User: An arginine on a strand of the target, a DUF4258 domain-containing protein from a Verrucomicrobiota bacterium, meets both chains of this antibody Fv.

Target: MKPVYFSHHVAQRMIERGTNRQELERAIRHGRQVPAKAGKVAFRLNLRFEQIWKGKYYGTKQVMAVVSEKADRFVVVTALTFYF

Starting design: VH: DVQLQESGPSLVKPSQTLSLTCSVTGDSDIDYEVSWIRKFPGNRLEYMGYVDSTGITNYNPSLKSRISITRDTSKNQYYLDLNSVTTEDTATYYCANARFDYWGQGTLVTVSA VL: DIVLTQSPATLSVTPGNSVSLSCRASQSVGRWLHWYQQKSHESPRLLIKFASTLLSGIPSRFSGSGSGTDFTLSINSVETEDFGMYFCQQDLQEPYTFGGGTKLEIK

How do they fit together?

Expert: Every structure and outcome here is a computed prediction, not a measurement. Antibody residues carry H: or L: and are numbered sequentially along each chain; target residues have no prefix.

That arginine, Arg32, forms a salt bridge with H:Glu33, hydrogen-bonds to H:Ser35 and L:Tyr96, and rests against H:Tyr50. Light-chain aromatics cover nearby Gln33, Val34, Pro35 and Val41. Elsewhere, CDR-H1 meets helical Arg26 and His30, while CDR-H2 reaches Asn46 and Leu47.

User: What happens in the opening round, H:p.Tyr32Trp/L:p.Glu94Asp?

Expert: The pair is predicted to be helpful and becomes the running best. Neither position holds a steady target contact before or after. H:Glu33 now packs against Arg32 and H:Ile56 against Phe84, so the benefit may be indirect, and neither replacement can be credited alone.

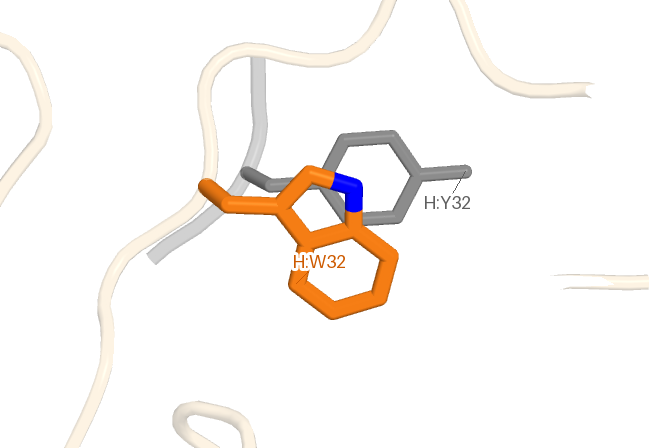
Close-up of H:p.Tyr32Trp, with the old side chain gray and the new one orange; target residues, otherwise blue, are too distant to appear. Each close-up shows one of several predicted models, with close polar atoms joined by dashes; the text follows the consensus of the predictions, so the two can differ.

User: What about L:p.Asp91Ile/L:p.Tyr96Leu?

Expert: This is predicted to diminish binding and is dropped. L:Asp91 hydrogen-bonds to Gln33 and L:Tyr96 to Arg32, whereas their nonpolar replacements only graze those residues. Hydrogen bonds from H:Tyr50 to Arg44 and from H:Arg99 to the Ala27 backbone also disappear. Depriving polar target groups of partners is the likely cost.

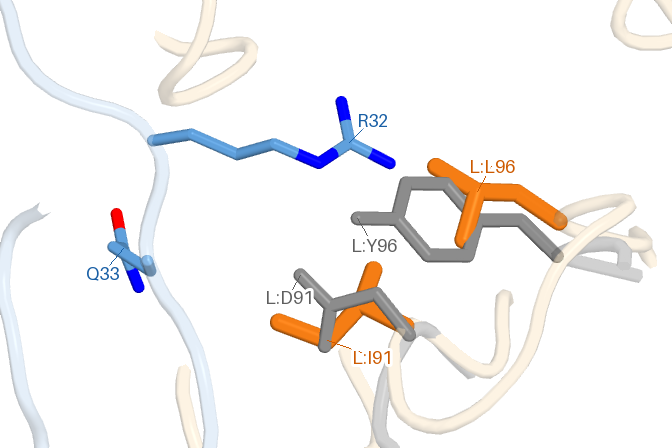
L:p.Asp91Ile/L:p.Tyr96Leu beside target Arg32 and Gln33.

User: How does H:p.Asp31Glu/H:p.Arg99Asn fare?

Expert: It is predicted to be advantageous, and both replacements carry forward. H:Asp31 only brushes Arg26 in the running best, as does the glutamate. In CDR-H3, H:Arg99 bonds to the backbone of Ala27, Ile28 and Gly31; the shorter asparagine bonds to that of Gly31 and Gln33 and lies against Arg32 and Gln33.

The H:Ala98 backbone gains a bond to Arg32, and L:Arg31 one to the Gly39 backbone, although the Phe84 contact goes. A neutral amide may sit better beside Arg32 than another positive charge, but its effect is not isolated.

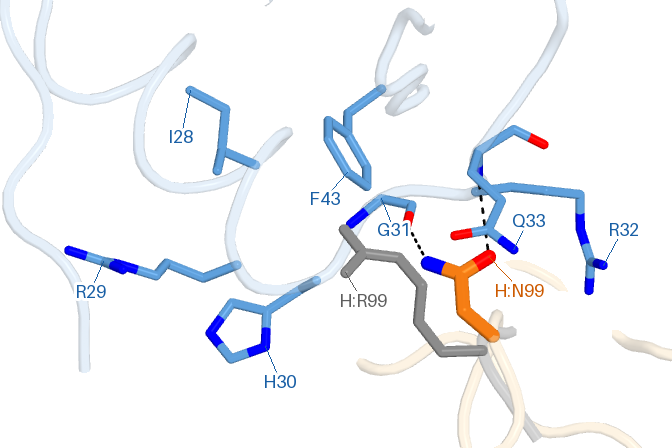
H:p.Arg99Asn with target Ile28 through Gln33 and Phe43.

User: And H:p.Glu33Ala?

Expert: That replacement is predicted to be severely damaging, so the glutamate stays. H:Glu33 both packs against Arg32 and pairs with its charge, and with alanine no reliable bound arrangement emerges. Since nothing else changes, the acid's charge, reach or both probably help anchor the complex.

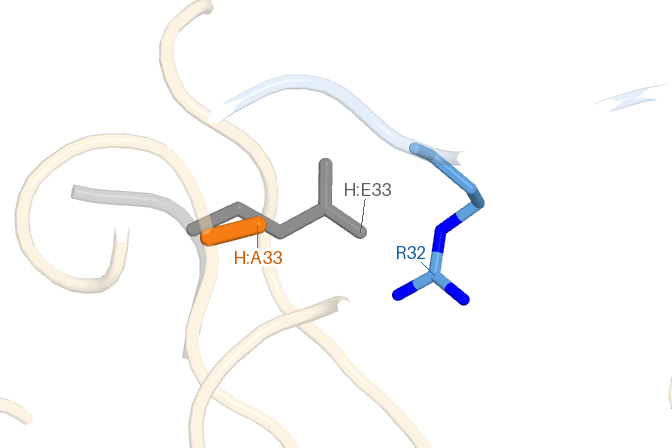
H:p.Glu33Ala laid onto the earlier design's pose, beside target Arg32.

User: What does L:p.Phe50Met do?

Expert: It is predicted to diminish binding sharply and is not kept. The CDR-L2 ring covers Gln33 and Val41, while methionine retains only Gln33. The antibody shifts, gaining CDR-H1 contacts but losing hydrogen bonds to Arg32 and Asn46. A flat, rigid ring seems to seat the light chain better than a flexible side chain.

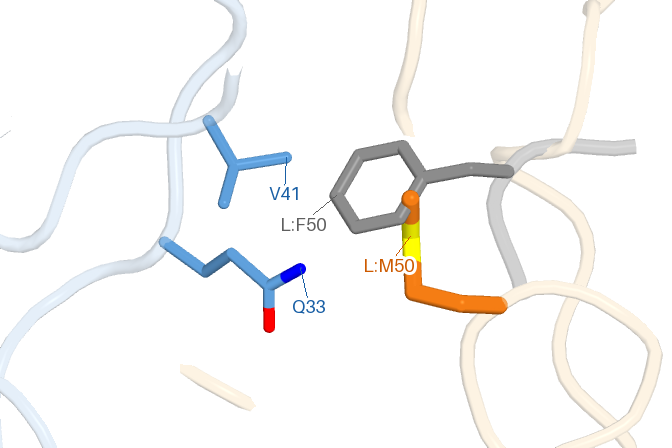
L:p.Phe50Met with target Gln33 and Val41.

User: How about H:p.Ile30Lys/H:p.Glu31Asp?

Expert: Together they are predicted to boost binding, giving a new running best. H:Ile30 leans on His30, whereas lysine finds no lasting partner. The restored H:Asp31, however, turns a glancing touch on Arg26 into a salt bridge, and both it and H:Asp29 hydrogen-bond to and pack against His30. This closer CDR-H1 fit plausibly outweighs the lost packing, including that of H:Glu33 on Arg32, though either replacement could drive it.

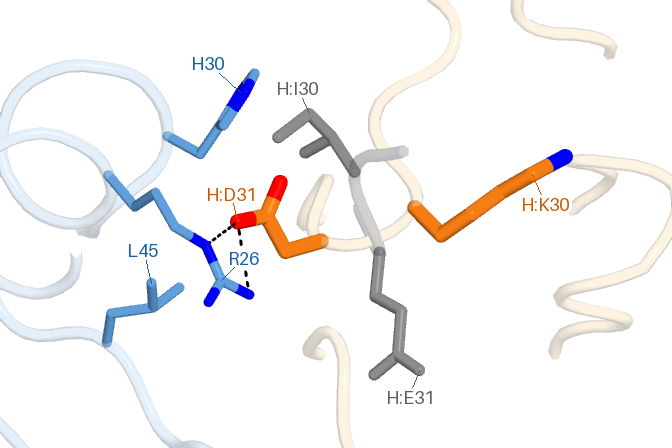
H:p.Ile30Lys/H:p.Glu31Asp near target Arg26, His30 and Leu45.

User: What comes of H:p.Asp31Ile/L:p.Arg31Ile?

Expert: The combination is predicted to be very harmful and is discarded. Isoleucine can reproduce neither the polar bonds of H:Asp31 to Arg26 and His30 nor that of L:Arg31 to the Gly39 backbone. The variant cannot be placed confidently on the target, and either loss might be responsible.

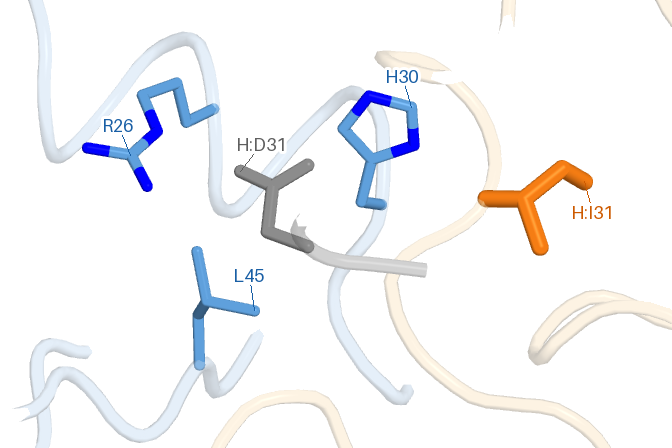
H:p.Asp31Ile superimposed on the earlier pose, with target Arg26, His30 and Leu45.

User: And the round with H:p.Ala98Glu/L:p.Arg31Tyr?

Expert: It is predicted to be highly damaging, so the running best stands. H:Ala98 fits against Arg32 and bonds to it through its backbone, while L:Arg31 reaches Gly39. The variant has no trustworthy pose. Glutamate may crowd a tight spot, or tyrosine may forfeit the Gly39 bond.

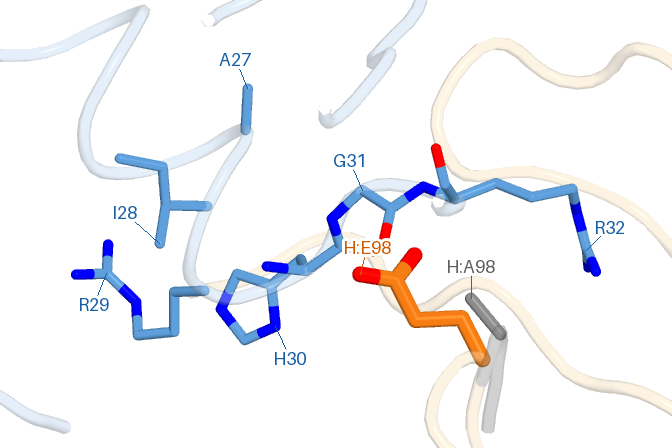
H:p.Ala98Glu laid onto the earlier pose, with target Ala27 through Arg32.

User: What is the result of L:p.Phe50Leu?

Expert: Leucine is predicted to be harmful, and phenylalanine remains. Like methionine, it keeps Gln33 but loses Val41, and here the bond from L:Asp91 to Gln33 also goes. Both variants suggest that hydrophobicity is insufficient without the breadth of the ring.

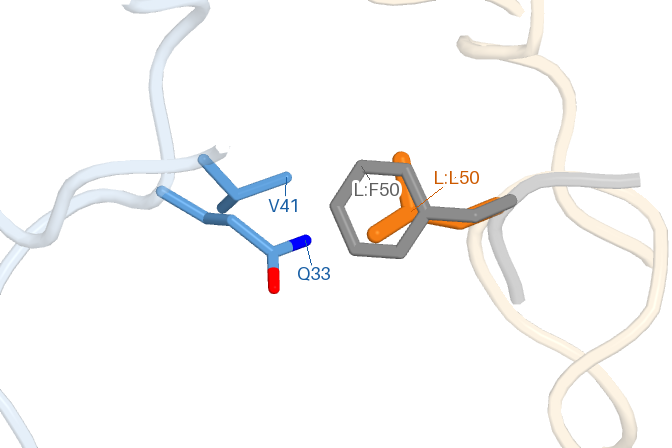
L:p.Phe50Leu beside target Gln33 and Val41.

User: What about L:p.Asp91Ser?

Expert: This is predicted to be tolerated, with no clear gain, so it is not adopted. Serine gives up the hydrogen bond to Gln33, and L:Arg31 lets go of Gly39. Both bonds therefore look dispensable, which hints that L:p.Tyr96Leu explains the earlier CDR-L3 setback, although L:Ile91 could carry its own penalty.

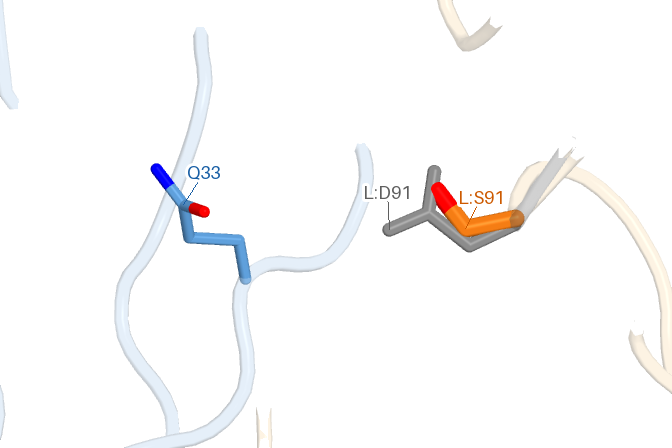
L:p.Asp91Ser next to target Gln33.

User: How does H:p.Thr54Pro/H:p.Ala98Ser turn out?

Expert: The pair is predicted to be harmless but no improvement, leaving the running best unchanged. Proline keeps threonine's packing on Asn46 and Leu47 and adds Thr60. Serine still touches Arg32 but lacks the backbone bond. CDR-H1 rearranges and gains contacts, while H:Ser35 and H:Tyr50 lose hydrogen bonds, so the changes appear to cancel.

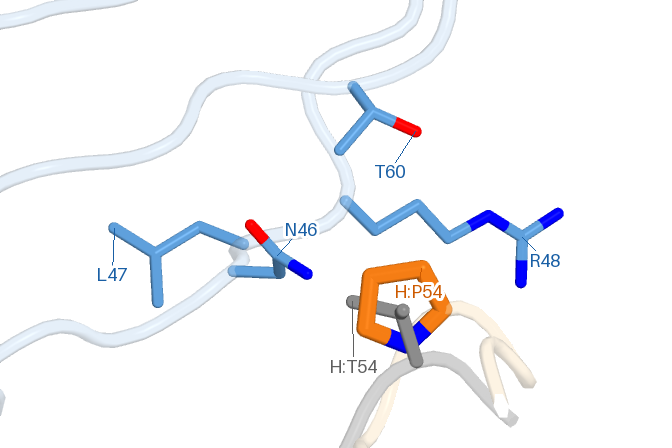
H:p.Thr54Pro among target Asn46, Leu47, Arg48 and Thr60.

User: And H:p.Ser35Met/L:p.Tyr96Lys?

Expert: These are predicted to diminish binding greatly and are set aside. Both original residues hydrogen-bond to Arg32, and no dependable complex emerges for the variant. Methionine's bulk may obstruct the arginine, and lysine's positive charge may repel it.

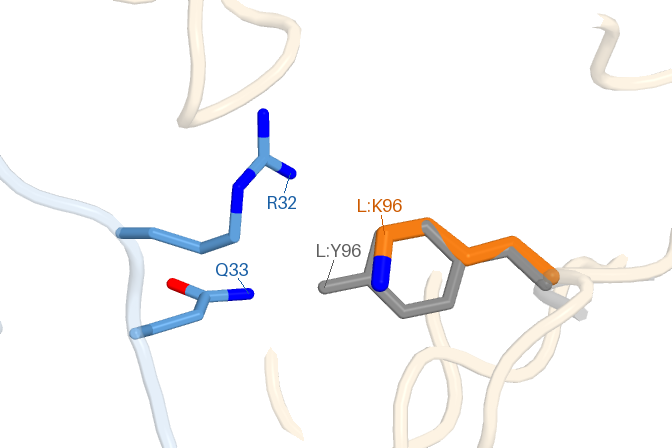
L:p.Tyr96Lys overlaid on the earlier pose, with target Arg32 and Gln33.

User: What follows from H:p.Asp31Ser/H:p.Asp52Thr?

Expert: This round is predicted to be strongly harmful, so both aspartates stay. H:Asp31 engages Arg26 and His30, and H:Asp52 bonds to Asn46; where their replacements would sit is uncertain. Neutral hydroxyls may be poor substitutes for acids on this arginine-rich face, though the two effects cannot be separated.

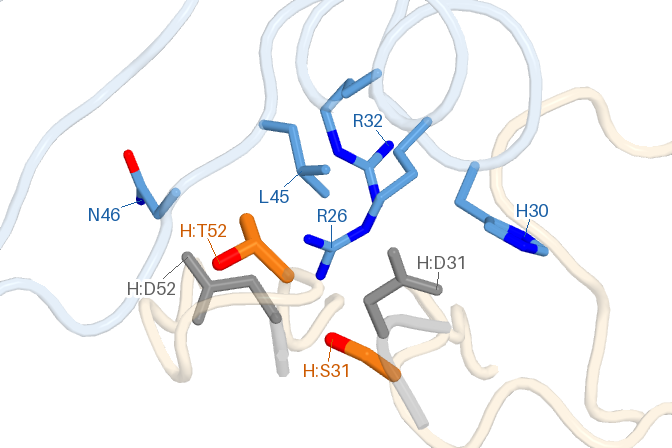
H:p.Asp31Ser/H:p.Asp52Thr laid onto the earlier pose, with target Arg26, His30, Arg32, Leu45 and Asn46.

User: What about H:p.Tyr50Ile/H:p.Ser53Glu?

Expert: It is predicted to be very damaging and is not carried forward. H:Tyr50 flanks Arg32 and bonds to Arg44, while isoleucine holds neither. H:Ser53 bonds to the Asn46 backbone, whereas glutamate hardly meets that residue. The antibody moves and Arg32 loses its links to H:Glu33 and H:Ser35, suggesting that CDR-H2 helps align the wider interface.

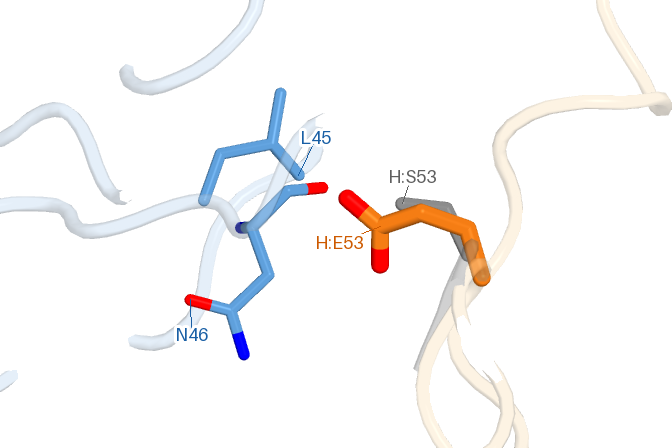
H:p.Ser53Glu beside target Leu45 and Asn46.

User: How does H:p.Asp29Ile do?

Expert: It is predicted to be advantageous and joins the running best. H:Asp29 forms a salt bridge with Arg29 and engages His30, yet isoleucine makes no stable target contact. Arg32 gains a salt bridge with L:Asp94 and packing from H:Glu33, but loses its bonds to H:Ser35 and H:Ala98. H:Tyr50 releases Arg44, and H:Lys30 approaches the like-charged Arg26. These mixed changes do not clearly explain the gain.

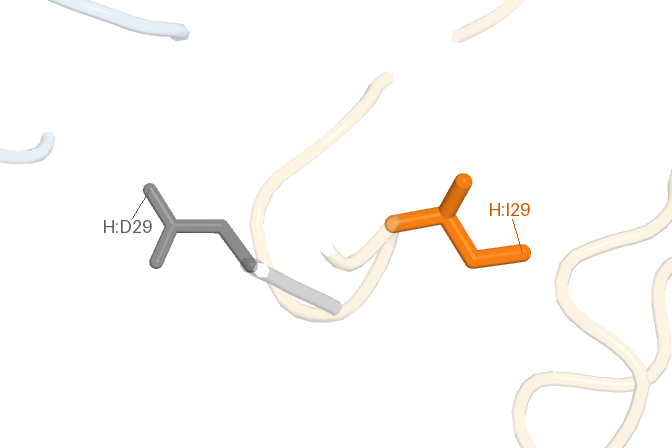
H:p.Asp29Ile with the old binder laid onto the new pose and no target residue near enough to draw.

User: Which design is best overall?

Expert: The best design is: VH: DVQLQESGPSLVKPSQTLSLTCSVTGDSIKDWEVSWIRKFPGNRLEYMGYVDSTGITNYNPSLKSRISITRDTSKNQYYLDLNSVTTEDTATYYCANANFDYWGQGTLVTVSA VL: DIVLTQSPATLSVTPGNSVSLSCRASQSVGRWLHWYQQKSHESPRLLIKFASTLLSGIPSRFSGSGSGTDFTLSINSVETEDFGMYFCQQDLQDPYTFGGGTKLEIK

It carries H:p.Asp29Ile/H:p.Ile30Lys/H:p.Tyr32Trp/H:p.Arg99Asn/L:p.Glu94Asp, with H:Asp31 back as it starts. This set is predicted to boost binding greatly over the starting design, and its interface is modelled with confidence.

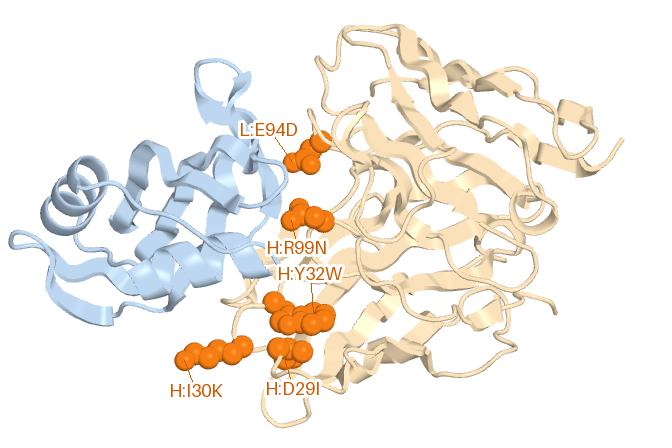
The whole final complex, with the target pale blue, the antibody pale orange and side chains that differ from the start as orange spheres.

User: What does this target want from a binder?

Expert: The predictions favor acids and aromatic rings around Arg32. In the final design, H:Glu33 packs against it, L:Asp94 supplies a salt bridge, and H:Tyr50 and L:Tyr96 add packing and hydrogen bonds. Alongside, the neutral amide of H:Asn99 bonds to the target backbone.

They also favor an acid at H:Asp31 facing Arg26 and His30, short polar side chains at H:Asp52 and H:Ser53 for Asn46, and broad rings at L:Phe50 and L:Trp32 over Gln33 and Val41. Single replacements support H:Glu33 and L:Phe50 most directly; the others rest on paired changes or contacts alone.

There appears to be room for serine at L:Asp91, and for proline at H:Thr54 together with serine at H:Ala98. The predictions disfavor removing the heavy-chain acids that face Arg26, Arg32 and Asn46, trading interface rings for aliphatic side chains, and putting extra bulk or positive charge beside Arg32.